The target, the Salmonella typhimurium flagellar secretion chaperone FliS: MYTASGIKAYAQVSVESAVMSASPHQLIEMLFDGANSALVRARLFLEQGDVVAKGEALSKAINIIDNGLKAGLDQEKGGEIATNLSELYDYMIRRLLQANLRNDAQAIEEVEGLLSNIAEAWKQISPKASFQESR

The starting antibody Fv: VH: EVQLVQSGAEVKKPGSSVKVSCKASGGKFSQLIISWVRQAPGQGLEWMGVIFILLDKINYAQKFQGRVTITADESTSTAYMELSSLRSEDTAVYYCARGDFTSGGPFSAYWGQGTLVTVSS VL: NFMLTQPHSVSESPGKTVTISCTRSSGSIGSSYVQWYQQRPGSAPTTVIYENTKRASGVPDRFSGSIDSSSNSASLTISGLKTEDEADYYCQSWDSDLKEWVFGGGTKLTVL

The two are predicted to dock like this:
């Protein structure tokens, strides 16, 4: 399990690189929120017995993790932390594929918890929160 | 690397709707961020809205809320902008422009060729 | 939310240098990247500068972008002006609060 301090260090590197367009921090927040929302919907659809809607929701979560969070990692500036996050995202994708095949609500909840931990660490280093704390 | 090809010019009556398409080629469509920008004759650029395709999330400029609908179809790699309740002041060239979730580069590195929409009675 | 203010027009002779300003009304100009677009008459806009200072592919190095924190502004500088540079120029930045792209009002460059 990767730690909150490792994720904070990755986000800090991105801010320190002076990348200020549509803020990488806020864009990544949108990706976390999107993926978590899809996982919550997948669990609810599975509970309702709607296997088709569950599969669609899981596919959306996988797509956001793979094509957004993982694809958006800056390996050059993030170094080993970015590599570790990439491997963690790969694990989440594999776990969700297994959960989809087996209708495994507990596997969905596991990945939801992992994403929530990463997202919380990411939000703690937001420019807005950091600004208030540094005063 | 990505081309954006828009649908052809349209002439519309007041009160009707227009739907402009923007076909993207090259790259991974799901990673694109597509903005819609219009330009009335003799005027500047005016942002209308954006779709974050990966998230299926859309932000509309307040000026156009309630009249604009932006959508995307991954199977055809095409984004759409529909503007309803057309008025004469909606006569403009409508552009799509492209950004990318995976790049820190320009959010409008590539522009479509523009679609002239003329609203006249 | 903020506005980007540009001069309505500028003019200069071929071979000279012109600077087009883009002043942000609130918040720091440095909080988001600034892009610059060129639009020749009858054509779609094209990107000239992105990420404050980087030239888009195929843009001559006589085009340069800069940021001035003290005046809270961005600038597009065109040296060695050519008649083909006659166009409208727009700056653009992102408003993270409104989640909207903000364009400057545009500057008409005349090369006399």
């Amino acid at each position: 399990m990767y730690t909150a301090s490792g994720i904070k260090a990755y986000a800090q590197v991105s801010v320190e690189s002076a990348v200020m367009s549509a803020s990488p921090h806020q864009l990544i927040e949108m990706l976390f929120d999107g993926a978590n929302s899809a996982l919550v919907r997948a669990r609810l659809f599975l509970e309702q017995g709607d296997v088709v809607a569950k599969g669609e929701a899981l596919s959306k979560a996988i797509n956001i993790i793979d094509n957004g969070l993982k694809a958006g990692l800056d390996q050059e500036k993030g170094g080993e932390i970015a590599t570790n996050l990439s491997e963690l995202y790969d694990y989440m994708i594999r776990r969700l594929l297994q959960a989809n095949l087996r209708n495994d609500a507990q596997a969905i909840e596991e990945v939801e918890g992992l994403l929530s931990n990463i997202a919380e660490a990411w939000k703690q280093i937001s420019p807005k929160a950091s600004f208030q704390e540094s005063r | 690397e990505v081309q954006l090809v828009q649908s052809g010019a349209e002439v519309k009556k007041p009160g009707s709707s227009v739907k402009v398409s923007c076909k993207a080629s090259g790259g991974k469509f799901s990673q694109l961020i597509i903005s819609w920008v219009r330009q009335a004759p003799g005027q500047g650029l005016e942002w209308m809205g954006v779709i974050f395709i990966l998230l299926d999330k859309i932000n509309y400029a307040q000026k156009f809320q309630g009249r604009v609908t932006i959508t995307a179809d991954e199977s055809t790699s095409t984004a759409y902008m529909e503007l309803s309740s057309l008025r004469s002041e909606d006569t403009a060239v409508y552009y799509c422009a492209r950004g990318d979730f995976t790049s820190g580069g320009p959010f409008s590195a590539y522009w479509g060729q523009g679609t002239l929409v003329t609203v006249s009675s | 939310n903020f506005m980007l203010t540009q001069p309505h027009s500028v003019s200069e002779s071929p071979g000279k240098t012109v600077t087009i300003s883009c002043t942000r009304s609130s918040g720091s100009i440095g909080s988001s990247y600034v892009q610059w677009y060129q639009q020749r008459p009858g054509s779609a806009p094209t990107t000239v500068i992105y990420e404050n200072t980087k030239r888009a592919s195929g843009v001559p190095d006589r085009f340069s972008g800069s940021i001035d924190s003290s005046s809270n502004s961005a600038s597009l500088t065109i040296s060695g002006l050519k008649t083909e540079d006659e166009a409208d120029y727009y700056c653009q930045s992102w408003d993270s609060d409104l989640k909207e792209w903000v364009f400057g009002g545009g500057t008409k460059l005349t090369v006399l």

The site centred on a hydrophobic helical patch of FliS (L27, M30, L31 and I64), bordered by polar K60, N63 and N67 and by the stretch around M20 and A22. VH covered the patch with CDR-H2 and CDR-H3 and hydrogen-bonded to N67 through CDR-H1, while VL met the M20 stretch. Numbering is sequential along each chain; antibody residues are marked VH or VL, and unmarked ones belong to FliS. All structures were computer models, and the effects on binding were predicted from them rather than measured.

Round 1 paired VH L54M with VL S31F. The leucine had rested against N63, I64 and N67, while the serine had no consistent partner. For this pair, predicted binding was steady, and the starting design remained the incumbent. In a shifted pose, the methionine traded N63 for G68 and the phenylalanine reached K128, but VH L55 left L31, so gains and losses may have cancelled.

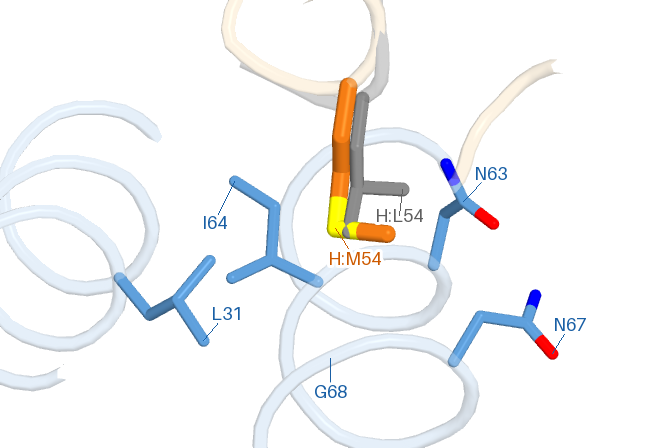
VH L54M beside L31, N63, I64, N67 and G68, with the old side chain gray, the new one orange and FliS residues blue. The close-ups each come from a single predicted structure, whose polar contacts are dashed; the text goes by what most predictions agree on, which may be fewer bonds.

Round 2 replaced two aromatics through VH F52I and VH F107L. The first had covered L27 and M30, the second A22. The pair was evaluated for its effect on binding, and the computed call was unfavorable. No reliable pose emerged, so contacts could not explain the drop.

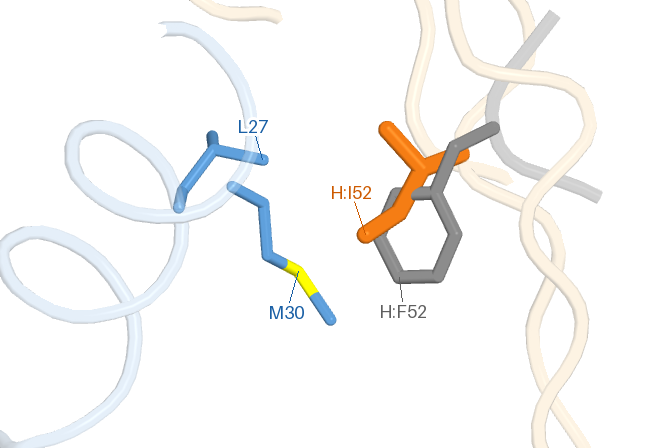
VH F52I beside L27 and M30.

Round 3 combined VH T102I, at a threonine touching A71, with VL S31I, at the unengaged serine. The Fv bearing both was predicted to engage FliS about as tightly as the incumbent did. VH I102 kept A71, and VL I31 found F131 near the C terminus. The threonine's hydroxyl therefore seemed unnecessary for meeting that small, nonpolar alanine.

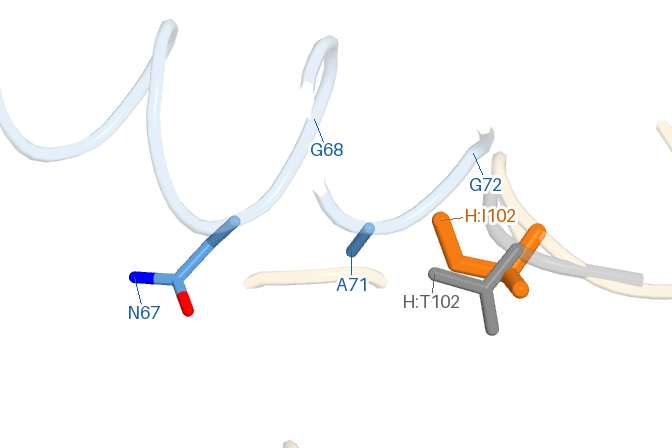
VH T102I near N67, G68, A71 and G72.

Round 4 tested VH F52I alone, removing the ring that lay on L27 and M30. Checked in silico, it looked like a wash. The isoleucine held only M30, and as the pose moved, VH F101 also left L27. New hydrogen bonds, including one from VH Q31 to N67, may have offset the lost packing.

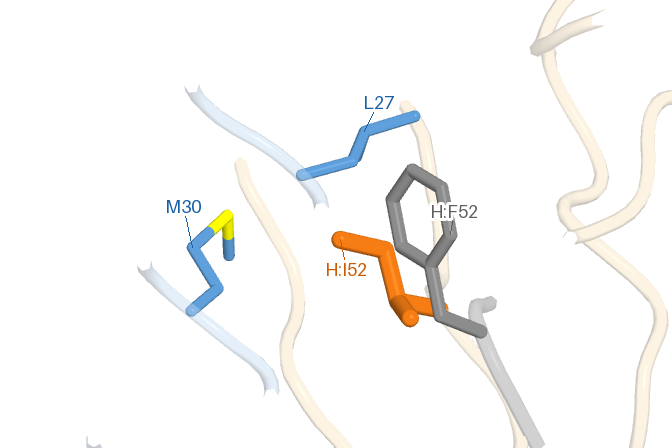
VH F52I with L27 and M30.

Round 5 brought back VH L54M, at the leucine against N63, I64 and N67, alongside VH F107W, at the ring on A22. The resulting Fv was modelled as roughly as tight a binder as the incumbent. Methionine again exchanged N63 for G68, and tryptophan still touched just A22, suggesting that the larger ring found little more to bury.

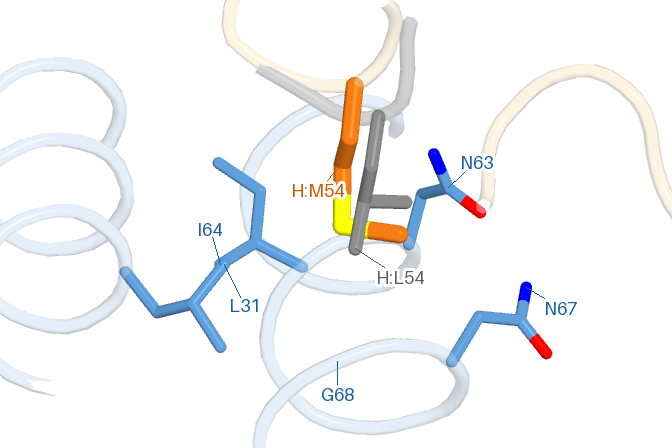
VH L54M among L31, N63, I64, N67 and G68.

Round 6 joined VH S30H to VH F52I. The serine had only grazed N63 and N67, and the phenylalanine had sat on L27 and M30. Predicted affinity, with the incumbent as reference, decreased, and the complex could not be placed with confidence. Since VH F52I alone had been neutral, suspicion fell on the histidine or the combination.

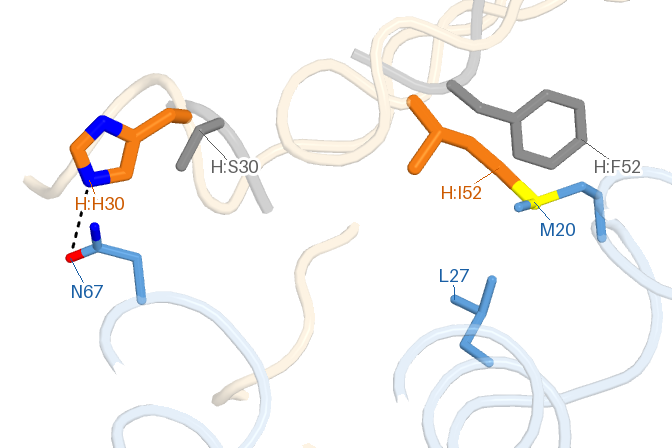
VH S30H and VH F52I near M20, L27 and N67, with the old binder superimposed on the new pose.

Round 7 isolated VL S31I, where the serine had made no lasting contact. For this mutation, computed binding was lower. Without a trustworthy pose, it remained unclear why the same isoleucine had been tolerated alongside VH T102I.

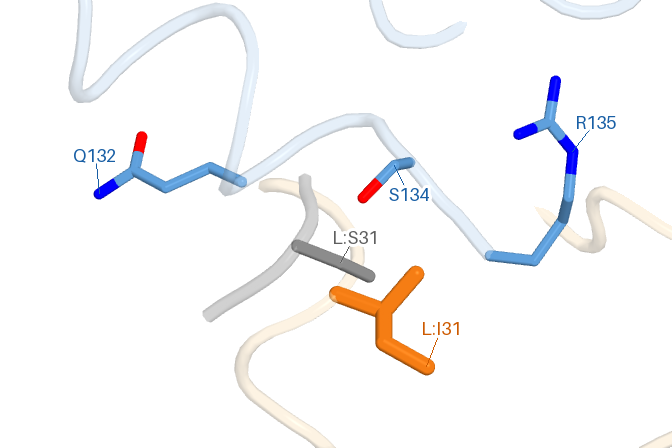
VL S31I near Q132, S134 and R135, with the old binder overlaid on the new pose.

Round 8 introduced VH Q31R and VL N52D. The glutamine had leaned on N67 and hydrogen-bonded to its backbone; the asparagine had no regular partner. On evaluation, the predicted effect on binding was favorable, and this design became the incumbent. In an adjusted pose, arginine bonded to both the backbone and the side chain of N67, and VL W101 gained A22. A long side chain with several hydrogen-bond donors plausibly suited this polar rim. The aspartate remained unengaged, but neither mutation was tested alone, so the credit belonged to the pair.

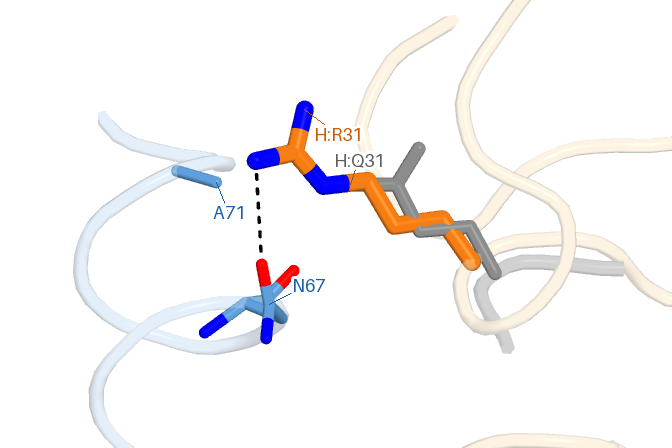
VH Q31R beside N67 and A71.

Round 9 altered CDR-H3 with VH G104S and VH P106L. The glycine had no stable contact, whereas the proline now lay against A22 and L27. The Fv carrying them was expected to hold FliS about as tightly as the incumbent, which stayed. Serine found no partner and leucine kept only L27. The pose shifted, and a new salt bridge from VH D56 to K60 perhaps balanced the lost bond from VH K28 to N67.

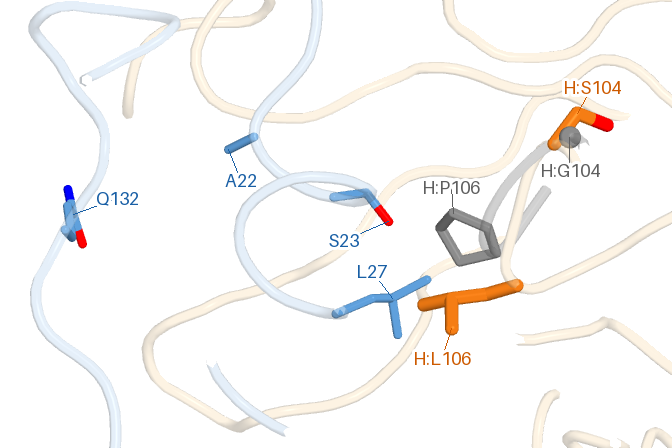
VH G104S and VH P106L with A22, S23, L27 and Q132.

Round 10 tried VH F52L and VH P106V. In the incumbent, the phenylalanine touched M30 and the proline A22 and L27. In silico, the pair looked like an even trade. Leucine moved to V19, while valine merely brushed M20. The Fv seemed to have shifted its grip, gaining packing on those two residues while giving up hydrogen bonds to N67.

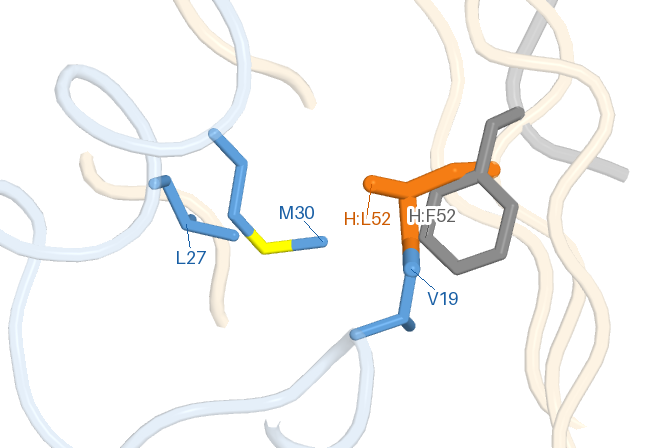
VH F52L near V19, L27 and M30.

Round 11 combined VH F101I with VL W94F. The phenylalanine had lain on L27 and L31, the tryptophan on S21 and A22. The result was predicted to be a far tighter binder than the incumbent, and replaced it. Isoleucine retained both leucines and added G68, while VL F94 met M20 and A22. The pose changed too, bringing VH P106 onto S23 and P24. Smaller hydrophobic side chains may have let the surfaces settle together, although their separate contributions were unresolved.

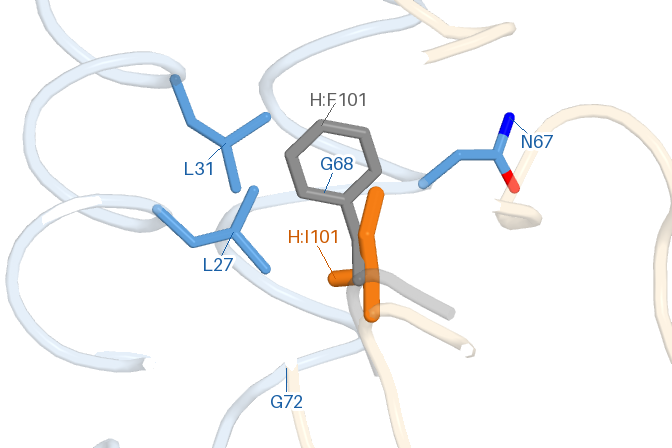
VH F101I among L27, L31, N67, G68 and G72.

Round 12 coupled VH F52L with the reversion VL F94W. VH F52 by then spanned M20, S21, L27 and M30, and VL F94 touched M20 and A22. Relative to the incumbent, computed affinity fell sharply. Leucine kept only M20 and L27, tryptophan added V19, and the altered pose took VH I101 off G68. This fitted the idea that tryptophan's bulk hindered seating, though the leucine could also have contributed.

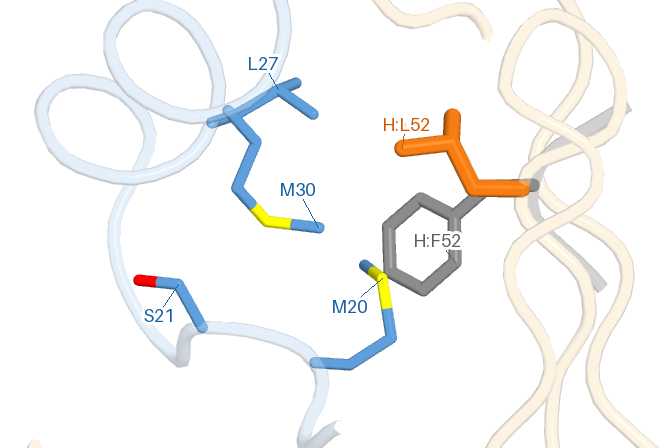
VH F52L with M20, S21, L27 and M30.

Round 13 applied VH F52I alone to that same ring across M20, S21, L27 and M30. For this mutation, predicted binding was slightly higher, and it was carried forward. Isoleucine touched only L27 and M30, and VH I101 lost L27, so the contacts did not explain the gain. The mutation had been neutral in round 4, which suggested that its small benefit depended on the surrounding interface.

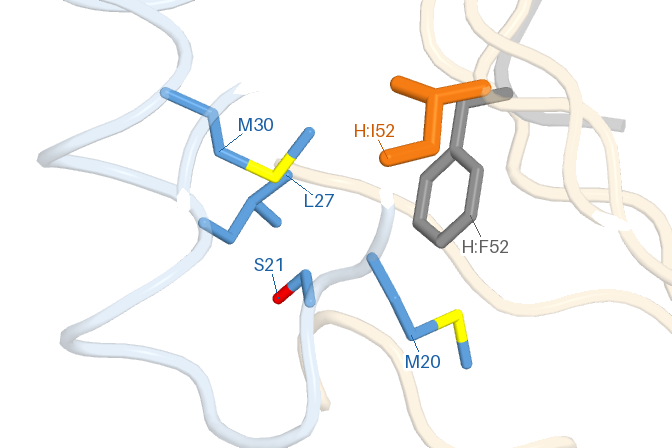
VH F52I with M20, S21, L27 and M30.

Round 14 made VH K57V, at a lysine lying against M30. The computed verdict on binding was unfavorable. Valine still reached M30, but VH R31 lost its packing against N67 and A71. Lysine's length or charge may have helped position the Fv in a way that a short hydrophobic group could not.

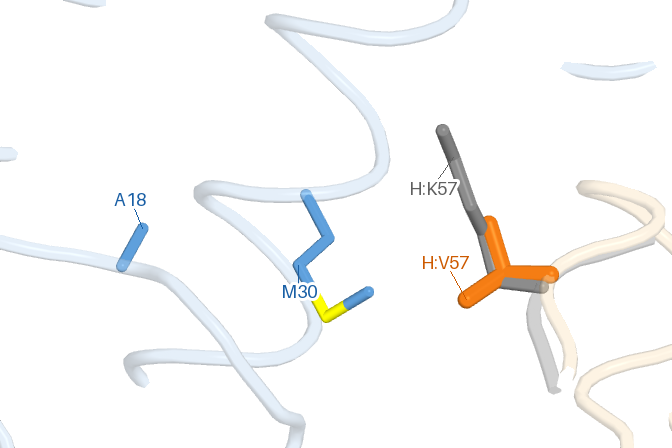
VH K57V beside A18 and M30.

Round 15 tested VL D97S, at an aspartate with no persistent contact. Checked in silico, it looked like a probable downgrade, and the incumbent stood. Serine was equally unengaged. VL K99 gained M20, while VH V50 lost it and VH R31 again lost its packing, so any cost was presumably indirect.

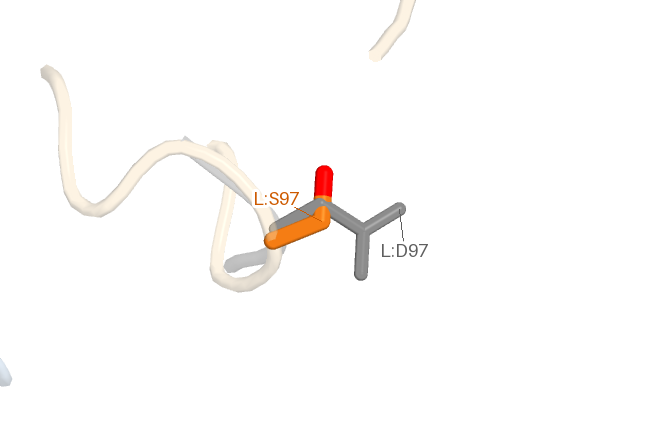
VL D97S, with no FliS residue close enough to draw.

The best design came from round 13, carrying VH Q31R, VH F52I, VH F101I, VL N52D and VL W94F. Its interface was confidently modelled, and its predicted binding was far better than that of the start.

Its sequence: VH: EVQLVQSGAEVKKPGSSVKVSCKASGGKFSRLIISWVRQAPGQGLEWMGVIIILLDKINYAQKFQGRVTITADESTSTAYMELSSLRSEDTAVYYCARGDITSGGPFSAYWGQGTLVTVSS VL: NFMLTQPHSVSESPGKTVTISCTRSSGSIGSSYVQWYQQRPGSAPTTVIYEDTKRASGVPDRFSGSIDSSSNSASLTISGLKTEDEADYYCQSFDSDLKEWVFGGGTKLTVL

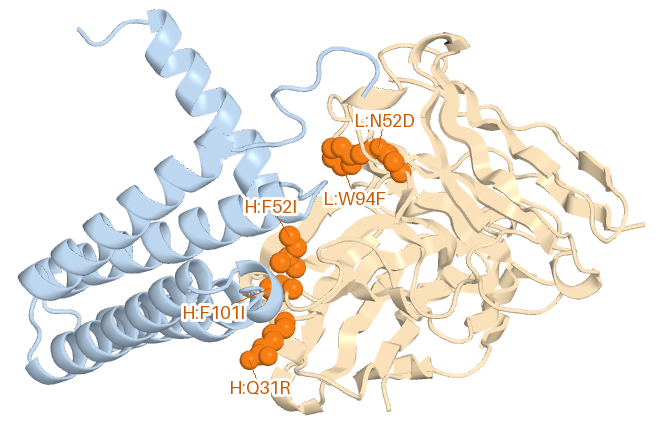
The final complex, with FliS pale blue, the Fv pale orange and side chains differing from the start as orange spheres.

The predictions favored an aliphatic centre over L27, M30, L31 and I64, supplied by VH I33, VH I52, VH L54, VH L55 and VH I101. At the polar rim, they favored long hydrogen-bond donors, VH K28 and VH R31, facing N67. Aromatics served the other flank, with VL F94 and VL W101 on M20 and A22, and VL Y33 and VH F107 joining VH P106 around P24. Beside M30, VH K57 was preferred to valine.

They argued against restoring VL W94 together with VH L52, against pairing VH F52I with VH F107L or VH S30H in the starting design, against VL S31I alone, and probably against VL D97S. Reaching the C-terminal end of FliS brought no evident reward. The largest predicted gain came with two side chains becoming smaller, suggesting that fit mattered more than bulk on this surface.